# A Three-Helix Minibinder on a BTB Domain

Our target is a potassium channel tetramerisation-type BTB domain-containing protein from the diatom Skeletonema marinoi. BTB domains commonly mediate contacts between proteins. Nothing here was tested at the bench: the structures and the effects of every change alike are computed by a structure prediction model.

Target sequence: MTEPTESITNAVTHLHNLLQTKEKELKEREADFSRRVKLFETTNPAMGSDNDILQLNVGGRTNIAVLRNLLTQFEGSMLAAKFSGRWDDSMEKDRDGNIFVDQDPENFMLLVNYLRMRMNNQLKRVPNAHRPKPTYKLCTMLEYYNLLPGVYP

Starting design: SKLIKALKELAKALKKKMKEEMDEDDEENMEDFEKDMKELEKKLDKLEKEGDVSEEKIMEAVKKFARIRMKAKFLIRAKRKAKKKENN

Modelled complex:
């Protein structure tokens, strides 16, 4: 029965290769999604204006007003697609008409503050000292929006 | 199966690496990370008890682990960069 021990070692090696392949596929899917969103946006112009002021309810926290162009800075991201103006009528609203964003408000505001600094400084890459400290929750939210490699290169 | 056992060993190794790299300032990060790892470990235990596990279920578990591992890598990298600045 020498095969079970060597089989486990071979299985670990195989799994490492699968993990590398899967991580590469996830990065490629993010890039492919971004390219498809850009193509869609080129052929289907945004319905909203860059200067639209969006009133948000982030996880129950209200009085969050942001410009549309702040949220749409990363072309091809899920965040930019969501807030492009194409989906305003179908987005969930609270009873006051605020757009509901089902995210942790503290982490979402870290992202908003980063995007505001990026826009105000007209930088495509924010210096490392101005990025929010990564946390597990923040990275999970950025992963959802296809922003993780953009915010933390 | 062999892949499930290998994935469990990789999960243990990742948890060990996170404990080594993170400190008391990272308690919330460790709690969030360990919550995801616990969910994965429960999934792996369930799959191990099933004798005839579909390839789809195994690949779903691999994908979940890959996502956790990627986030852990970013946290470890950020922690190491912070330590470099303190030493300069």
């Amino acid at each position: 029965m020498t095969e079970p021990t060597e089989s486990i070692t071979n299985a670990v090696t195989h799994l490492h290769n699968l993990l590398q392949t899967k991580e590469k596929e996830l990065k490629e899917r993010e890039a492919d999604f971004s390219r498809r969103v850009k193509l869609f946006e080129t052929t289907n112009p945004a319905m909203g204006s860059d200067n639209d002021i969006l009133q948000l309810n982030v996880g129950g926290r209200t009085n969050i007003a942001v410009l549309r162009n702040l949220l749409t800075q990363f072309e091809g991201s899920m965040l930019a697609a969501k807030f492009s103006g194409r989906w305003d009528d179908s987005m969930e609203k609270d009873r006051d008409g605020n757009i509901f964003v089902d995210q942790d408000p503290e982490n979402f505001m870290l992202l908003v503050n980063y995007l505001r600094m990026r826009m105000n400084n007209q930088l495509k890459r924010v210096p490392n000292a101005h990025r929010p400290k990564p946390t597990y929750k923040l990275c999970t939210m950025l992963e959802y929006y296809n922003l993780l490699p953009g915010v933390y290169p | 199966s062999k892949l499930i056992k290998a994935l469990k060993e990789l999960a243990k190794a990742l948890k060990k690496k996170m404990k080594e790299e993170m400190d008391e300032d990272d308690e919330e990060n460790m709690e969030d990370f360990e919550k995801d790892m616990k969910e994965l470990e429960k999934k792996l235990d369930k799959l191990e008890k099933e004798g005839d596990v579909s390839e789809e279920k195994i690949m779903e578990a691999v994908k979940k682990f890959a996502r956790i591992r990627m986030k852990a890598k970013f946290l470890i990298r950020a922690k190491r960069k912070a330590k470099k600045k303190e030493n300069n």

The binder is an 88-residue minibinder, and all three of its helices face the target. In the starting model, binder helix 1 lays Ala6, Leu7 and Leu10 along a target helix around Val12 and Leu15. Helix 2 brings Asp32, Phe33 and Asp36 to the target's Tyr136, with Asp32 also pairing with Lys137. Helix 3 runs between two target regions: Arg69 and Lys73 form salt bridges with Glu23, while Lys71, Phe74 and Leu75 face the stretch from Pro134 to Tyr152. This design is the first incumbent; each mutant is compared with the incumbent of its moment.

## Helix 1 and the start of helix 2

Problem: The first mutant carries three substitutions: L3M and A6T on helix 1, and N29D on helix 2. What do they do together?

Solution: The combination is predicted to be beneficial, and all three are carried forward. Leu3 makes only slight contact with the target, whereas Met3 packs against Leu18. Ala6 touches Ala11, Val12 and Leu15; Thr6 keeps only Leu15. Asn29 and Asp29 both contact Thr135 and hydrogen-bond to the backbone of Tyr136, but Asp29 also packs against Tyr136. The longer, flexible methionine may help, yet the three changes arrive together and none can claim the credit.

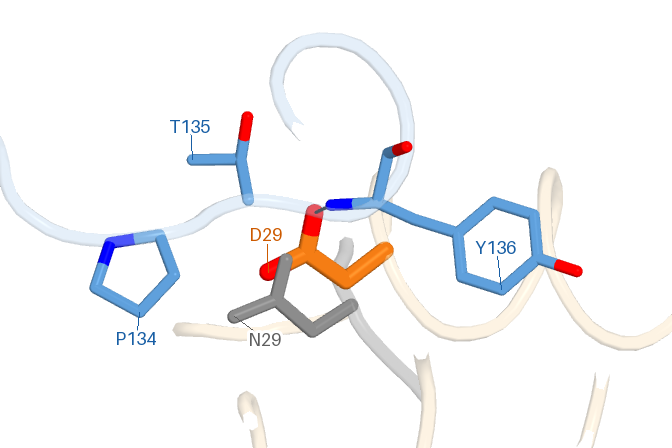
Close-up of N29D with target residues Pro134, Thr135 and Tyr136; the old side chain is gray, the new one orange and the target's residues blue. Only one of the repeated predictions is pictured each time, with dashes for its possible hydrogen bonds; the description keeps to bonds found in a majority of the models.

## Helix 3 and the Pro134 to Tyr152 face

Problem: Position 74 of helix 3 holds a large aromatic residue. What if F74V makes it a small aliphatic one?

Solution: This substitution is predicted to be beneficial and becomes part of the incumbent. Phe74 sits against the target's Leu148 and Tyr152. Val74 gives up Leu148, keeps Tyr152 and gains Pro134 and Cys139, while nearby Lys71 regains a contact with Thr140. A plausible inference is that the smaller side chain suits this crowded, mostly nonpolar spot better.

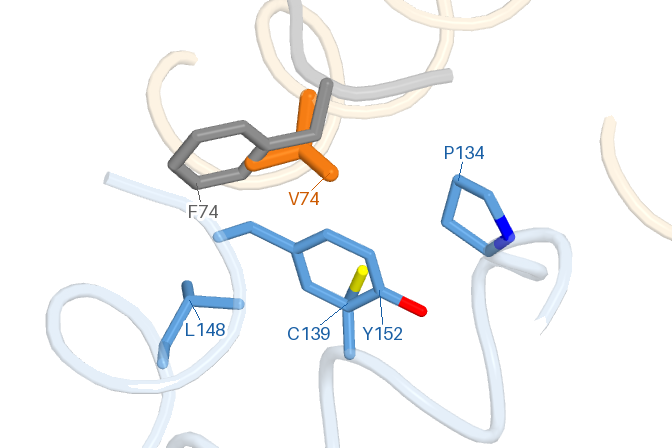
Close-up of F74V with target residues Pro134, Cys139, Leu148 and Tyr152.

Problem: Six residues back on the same helix is Ile68. How does it take a negative charge, I68E?

Solution: Badly: the mutant is predicted to be strongly deleterious, and the incumbent stands. Ile68 only grazes Tyr136, and the model settles on no reliable placement for Glu68. So slight a contact hardly accounts for so large a loss. Perhaps a charged side chain is simply unwelcome where a greasy one sat.

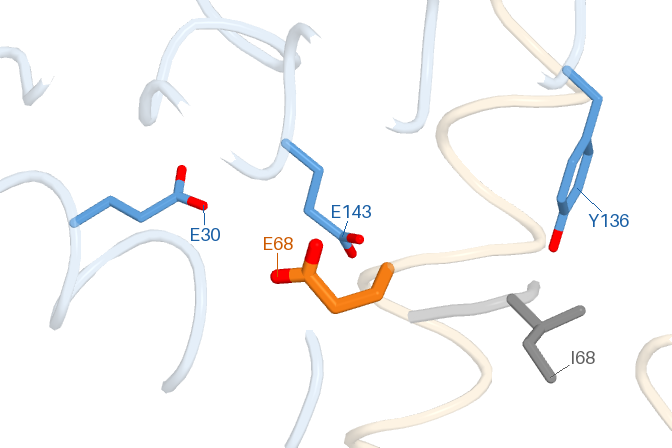
Close-up of I68E, the variant laid onto the earlier design's pose, with target residues Glu30, Tyr136 and Glu143.

Problem: Near the far end of helix 3, Ala78 is already small. Does A78G, which removes its methyl group, matter?

Solution: It is predicted to be neutral, so the incumbent keeps alanine. Ala78 packs on the target's Pro134, and Gly78 scarcely reaches it. Elsewhere, Val62 loses its contact with Leu19. The alanine's small nonpolar contact seems to contribute little by itself.

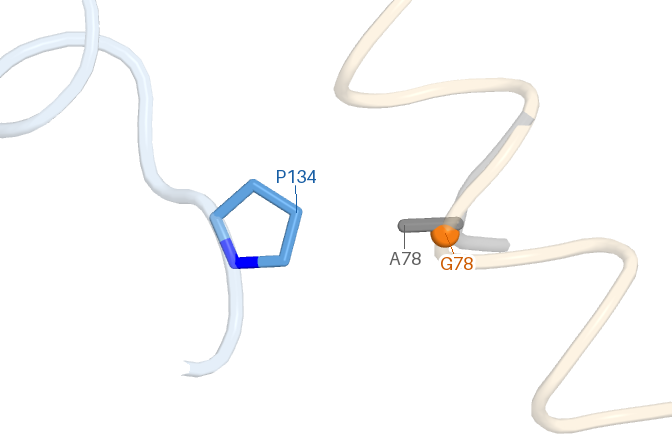
Close-up of A78G with target residue Pro134.

Problem: Back to position 68, now with the opposite charge. What does I68K do?

Solution: I68K is also predicted to be strongly deleterious, and isoleucine stays. Its light touch on Tyr136 is again replaced by a side chain the model cannot place with confidence. Since both negative and positive charges fail, the sign of the charge is probably not the issue; loss of a nonpolar side chain fits both results, though the contacts do not prove it.

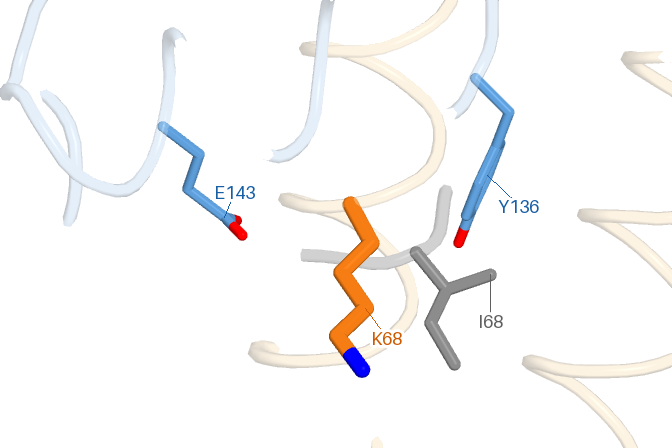
Close-up of I68K, the variant laid onto the earlier design's pose, with target residues Tyr136 and Glu143.

## Between helix 2 and helix 3

Problem: This mutant changes F33D on helix 2 together with K63Y and R69H on helix 3. Can the interface absorb all three?

Solution: The set is predicted to be strongly deleterious, and none of it is kept. In the incumbent, Phe33 packs on Tyr136, Lys63 packs on Leu26 despite lying near the like-charged Arg29, and Arg69 forms a salt bridge with Glu23. None of the replacements has a dependable modelled position. Putting a charge in place of Phe33 and weakening the partner of Glu23 are both plausible causes, but the mutant cannot separate them.

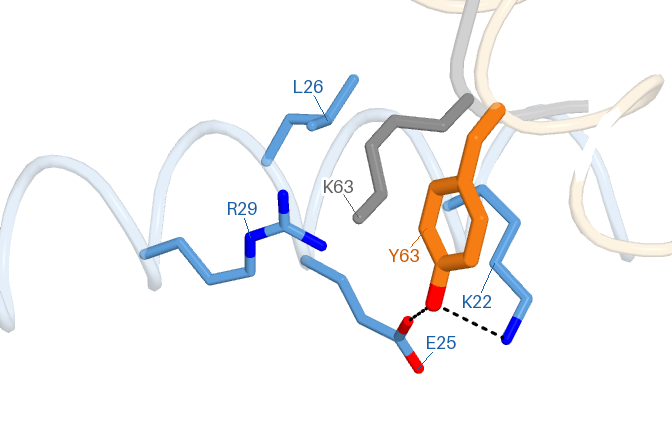
Close-up of K63Y with target residues Lys22, Glu25, Leu26 and Arg29.

Problem: Asp32 on helix 2 faces a lysine. Does D32E, with the same charge on a longer side chain, change anything?

Solution: It is predicted to be neutral, and aspartate remains. Both residues pack on Tyr136 and Lys137 and form a salt bridge with Lys137. The likely lesson is that the negative charge matters more here than the exact length.

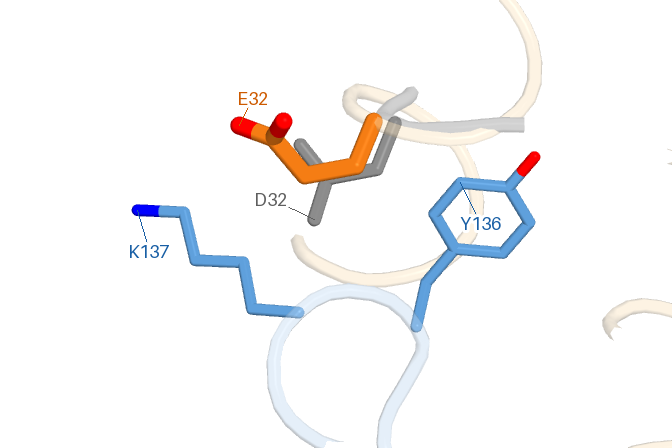
Close-up of D32E with target residues Tyr136 and Lys137.

Problem: Next come T6V on helix 1 and K71P and K81I on helix 3, all at once. What follows?

Solution: Together they are predicted to be strongly deleterious, and the incumbent is unchanged. Thr6 touches Val12 and Leu15. Lys71 does much more: it packs on Tyr136, Cys139 and Thr140, hydrogen-bonds to Thr140 and pairs with Glu143. Lys81 has no lasting target contact. The model gives no trustworthy position for any of the replacements. Proline tends to disrupt helices and cannot supply lysine's charge, so K71P is a natural suspect, though not an isolated one.

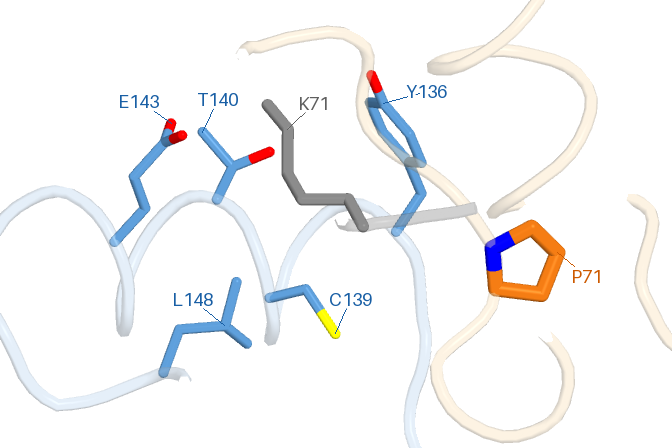
Close-up of K71P, the variant laid onto the earlier design's pose, with target residues Tyr136, Cys139, Thr140, Glu143 and Leu148.

Problem: At position 33 of helix 2, must the nonpolar side chain be aromatic? Consider F33V.

Solution: This substitution is predicted to be neutral, and phenylalanine stays. Phe33 and Val33 both pack on Tyr136, and Lys71 gains a contact with Glu143. Seemingly, an aliphatic side chain can do the job.

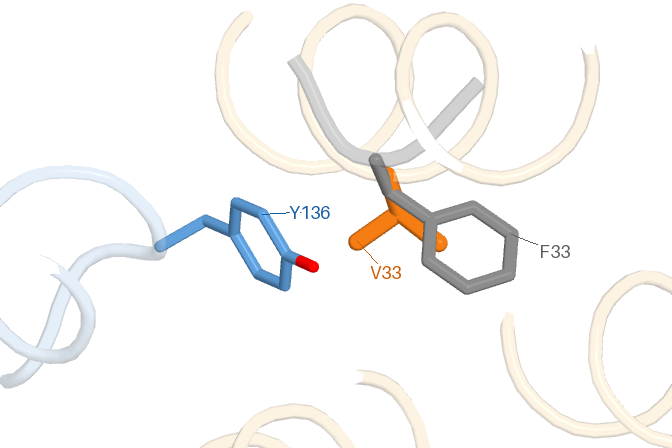
Close-up of F33V with target residue Tyr136.

## Helix 2 and the loop before it

Problem: Asp26 lies in the loop leading into helix 2. What is lost with D26G?

Solution: Nothing of note: it is predicted to be neutral, and the incumbent keeps Asp26. That residue makes only a faint contact with the target's Lys133, and Gly26 makes none that lasts. Lys79 now lies near Lys133, a pairing of like charges. The aspartate's weak contact probably explains why removing it costs so little.

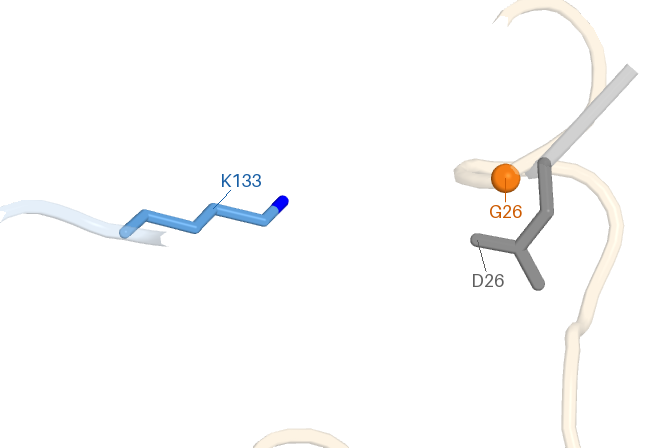
Close-up of D26G with target residue Lys133.

Problem: Position 33 again, this time with a long, flexible side chain. How does F33M fare?

Solution: F33M is predicted to be neutral too, so the incumbent does not move. Met33 packs on Tyr136 just as Phe33 does. With valine giving the same result, nonpolar character seems to count for more here than shape.

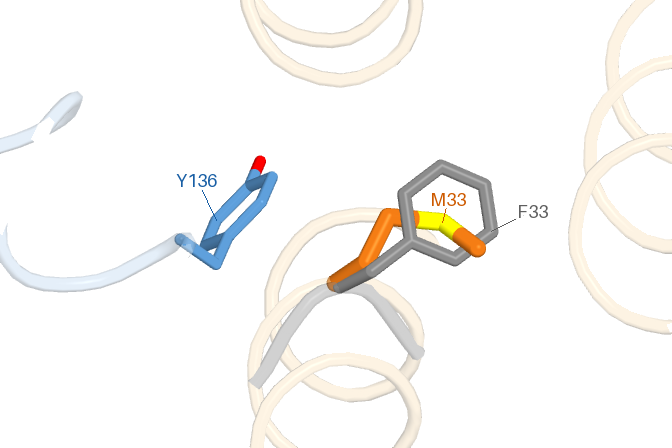
Close-up of F33M with target residue Tyr136.

## Helix 1 and helix 3 against the target's helices

Problem: Leu10 is on helix 1. Does L10Y, which adds an aromatic ring and a hydroxyl, improve its grip?

Solution: The substitution is predicted to be neutral, and leucine is retained. Leu10 packs on Leu15; Tyr10 also reaches His16 and Leu19 and hydrogen-bonds to the backbone of Val12. Against that, Val62 loses Leu19. More contacts do not guarantee a better design, and here gains and losses may roughly cancel.

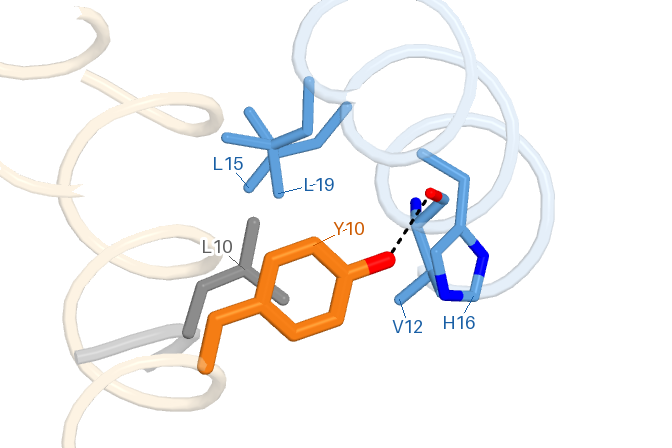
Close-up of L10Y with target residues Val12, Leu15, His16 and Leu19.

Problem: The next mutant joins L7F and E9M on helix 1 with L75Y on helix 3. What does the trio do?

Solution: It is predicted to be strongly deleterious, and all three are dropped. Phe7 packs on Leu15 as Leu7 does, and neither Glu9 nor Met9 has a steady contact. Leu75, however, packs on Pro134, Thr135 and Tyr136, while Tyr75 keeps only Thr135. Asp32 also loses Lys137, salt bridge included. The bulkier, more polar tyrosine may fit poorly, but the combination leaves that unproven.

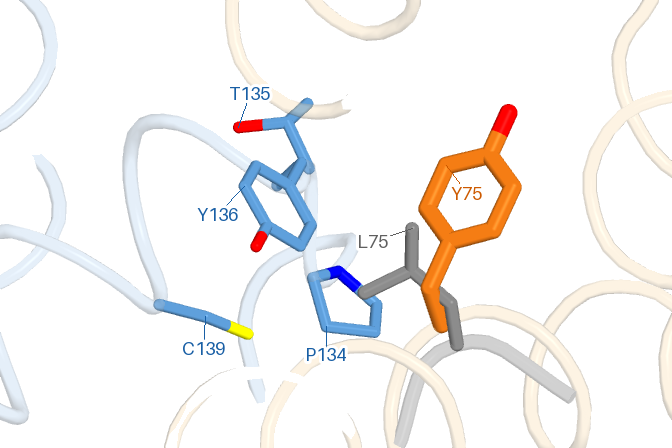
Close-up of L75Y with target residues Pro134, Thr135, Tyr136 and Cys139.

Problem: Lys71 can now be examined alone. What if K71G removes its side chain?

Solution: K71G is predicted to be strongly deleterious, and lysine stays. The contacts with Tyr136, Cys139 and Thr140, the hydrogen bond to Thr140 and the salt bridge with Glu143 give way to faint touches on Cys139, Thr140 and Leu148. The salt bridges from Glu28 to Lys137 and from Arg69 to Glu23 disappear as well. Glycine has neither the charge nor the reach to replace lysine, which likely explains much of the loss.

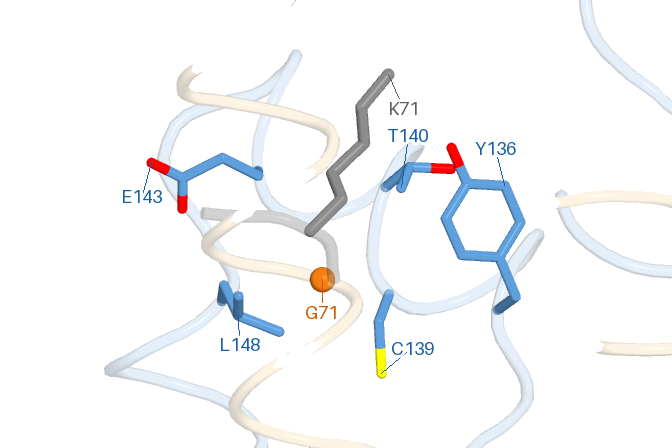
Close-up of K71G with target residues Tyr136, Cys139, Thr140, Glu143 and Leu148.

Problem: Leu75 also gets a test of its own. Is L75A, nonpolar but smaller, enough?

Solution: No; it is predicted to be strongly deleterious, and the incumbent keeps leucine. Ala75 still packs on Thr135 and Tyr136 but loses Pro134, and Glu28 loses its salt bridge with Lys137. The size of the leucine therefore appears to matter, not just its greasiness.

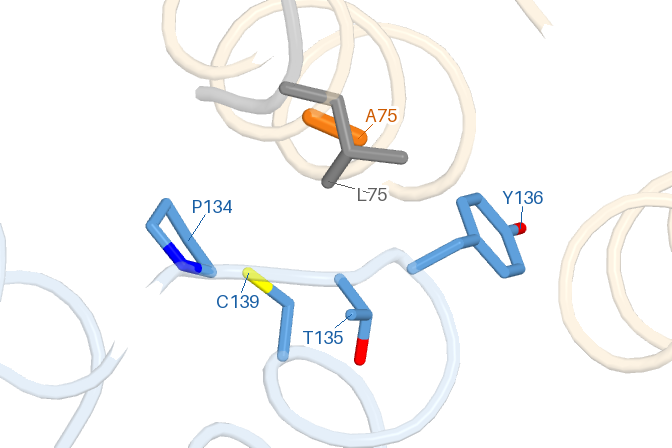
Close-up of L75A with target residues Pro134, Thr135, Tyr136 and Cys139.

Problem: On helix 1, Leu7 packs on the target's Leu15. What happens when L7T makes it smaller and more polar?

Solution: L7T is predicted to be beneficial and is carried forward. Thr7 has no steady target contact, and Thr6 loses Val12, while Lys71 gains packing on Glu143. The direct contacts do not explain the gain, which is a useful reminder that a lost contact need not mean a worse design.

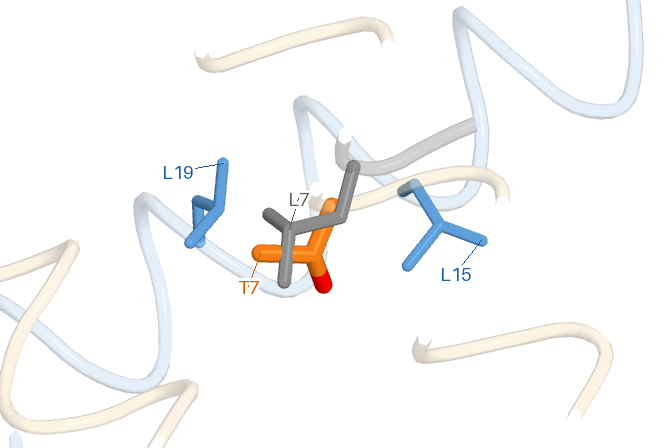
Close-up of L7T with target residues Leu15 and Leu19.

## The whole interface

That last mutant is the overall best. It carries L3M, A6T, L7T, N29D and F74V, and is predicted to be much better than the starting design.

Final design: SKMIKTTKELAKALKKKMKEEMDEDDEEDMEDFEKDMKELEKKLDKLEKEGDVSEEKIMEAVKKFARIRMKAKVLIRAKRKAKKKENN

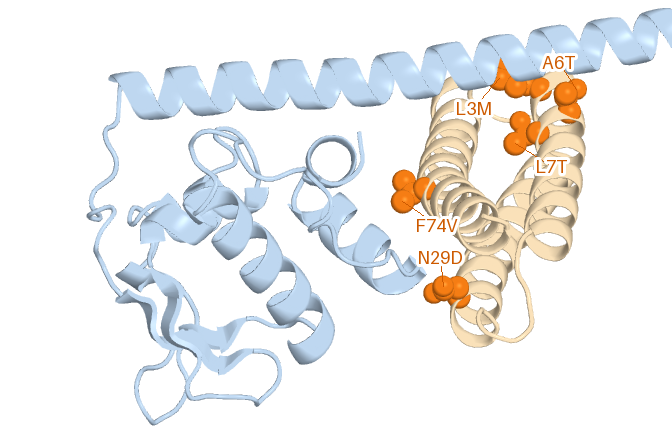
The whole final complex, with the target pale blue, the binder pale orange and the side chains that differ from the start shown as orange spheres.

What does this target want from a binder? The predictions favor a long, positively charged side chain at position 71, where lysine meets Thr140 and Glu143; glycine alone fails there. They favor a full-sized leucine at 75, against Pro134, Thr135 and Tyr136, since alanine is too little. At 68 they favor isoleucine over either charge, for reasons the contacts only partly show. At 74, valine is preferred to phenylalanine.

Other positions are more forgiving. Position 33 accepts phenylalanine, valine or methionine against Tyr136, and 32 accepts either acid opposite Lys137. Leucine or tyrosine serves at 10, alanine or glycine at 78, and Asp26 appears dispensable. At 7, threonine is favored over leucine despite losing contact.

Some advice must stay tentative. L3M, A6T and N29D help as a group, and the salt bridge between Arg69 and Glu23 looks worth keeping, though R69H is tried only in company. On present predictions, avoid charges at 68, and avoid trimming 71 or 75.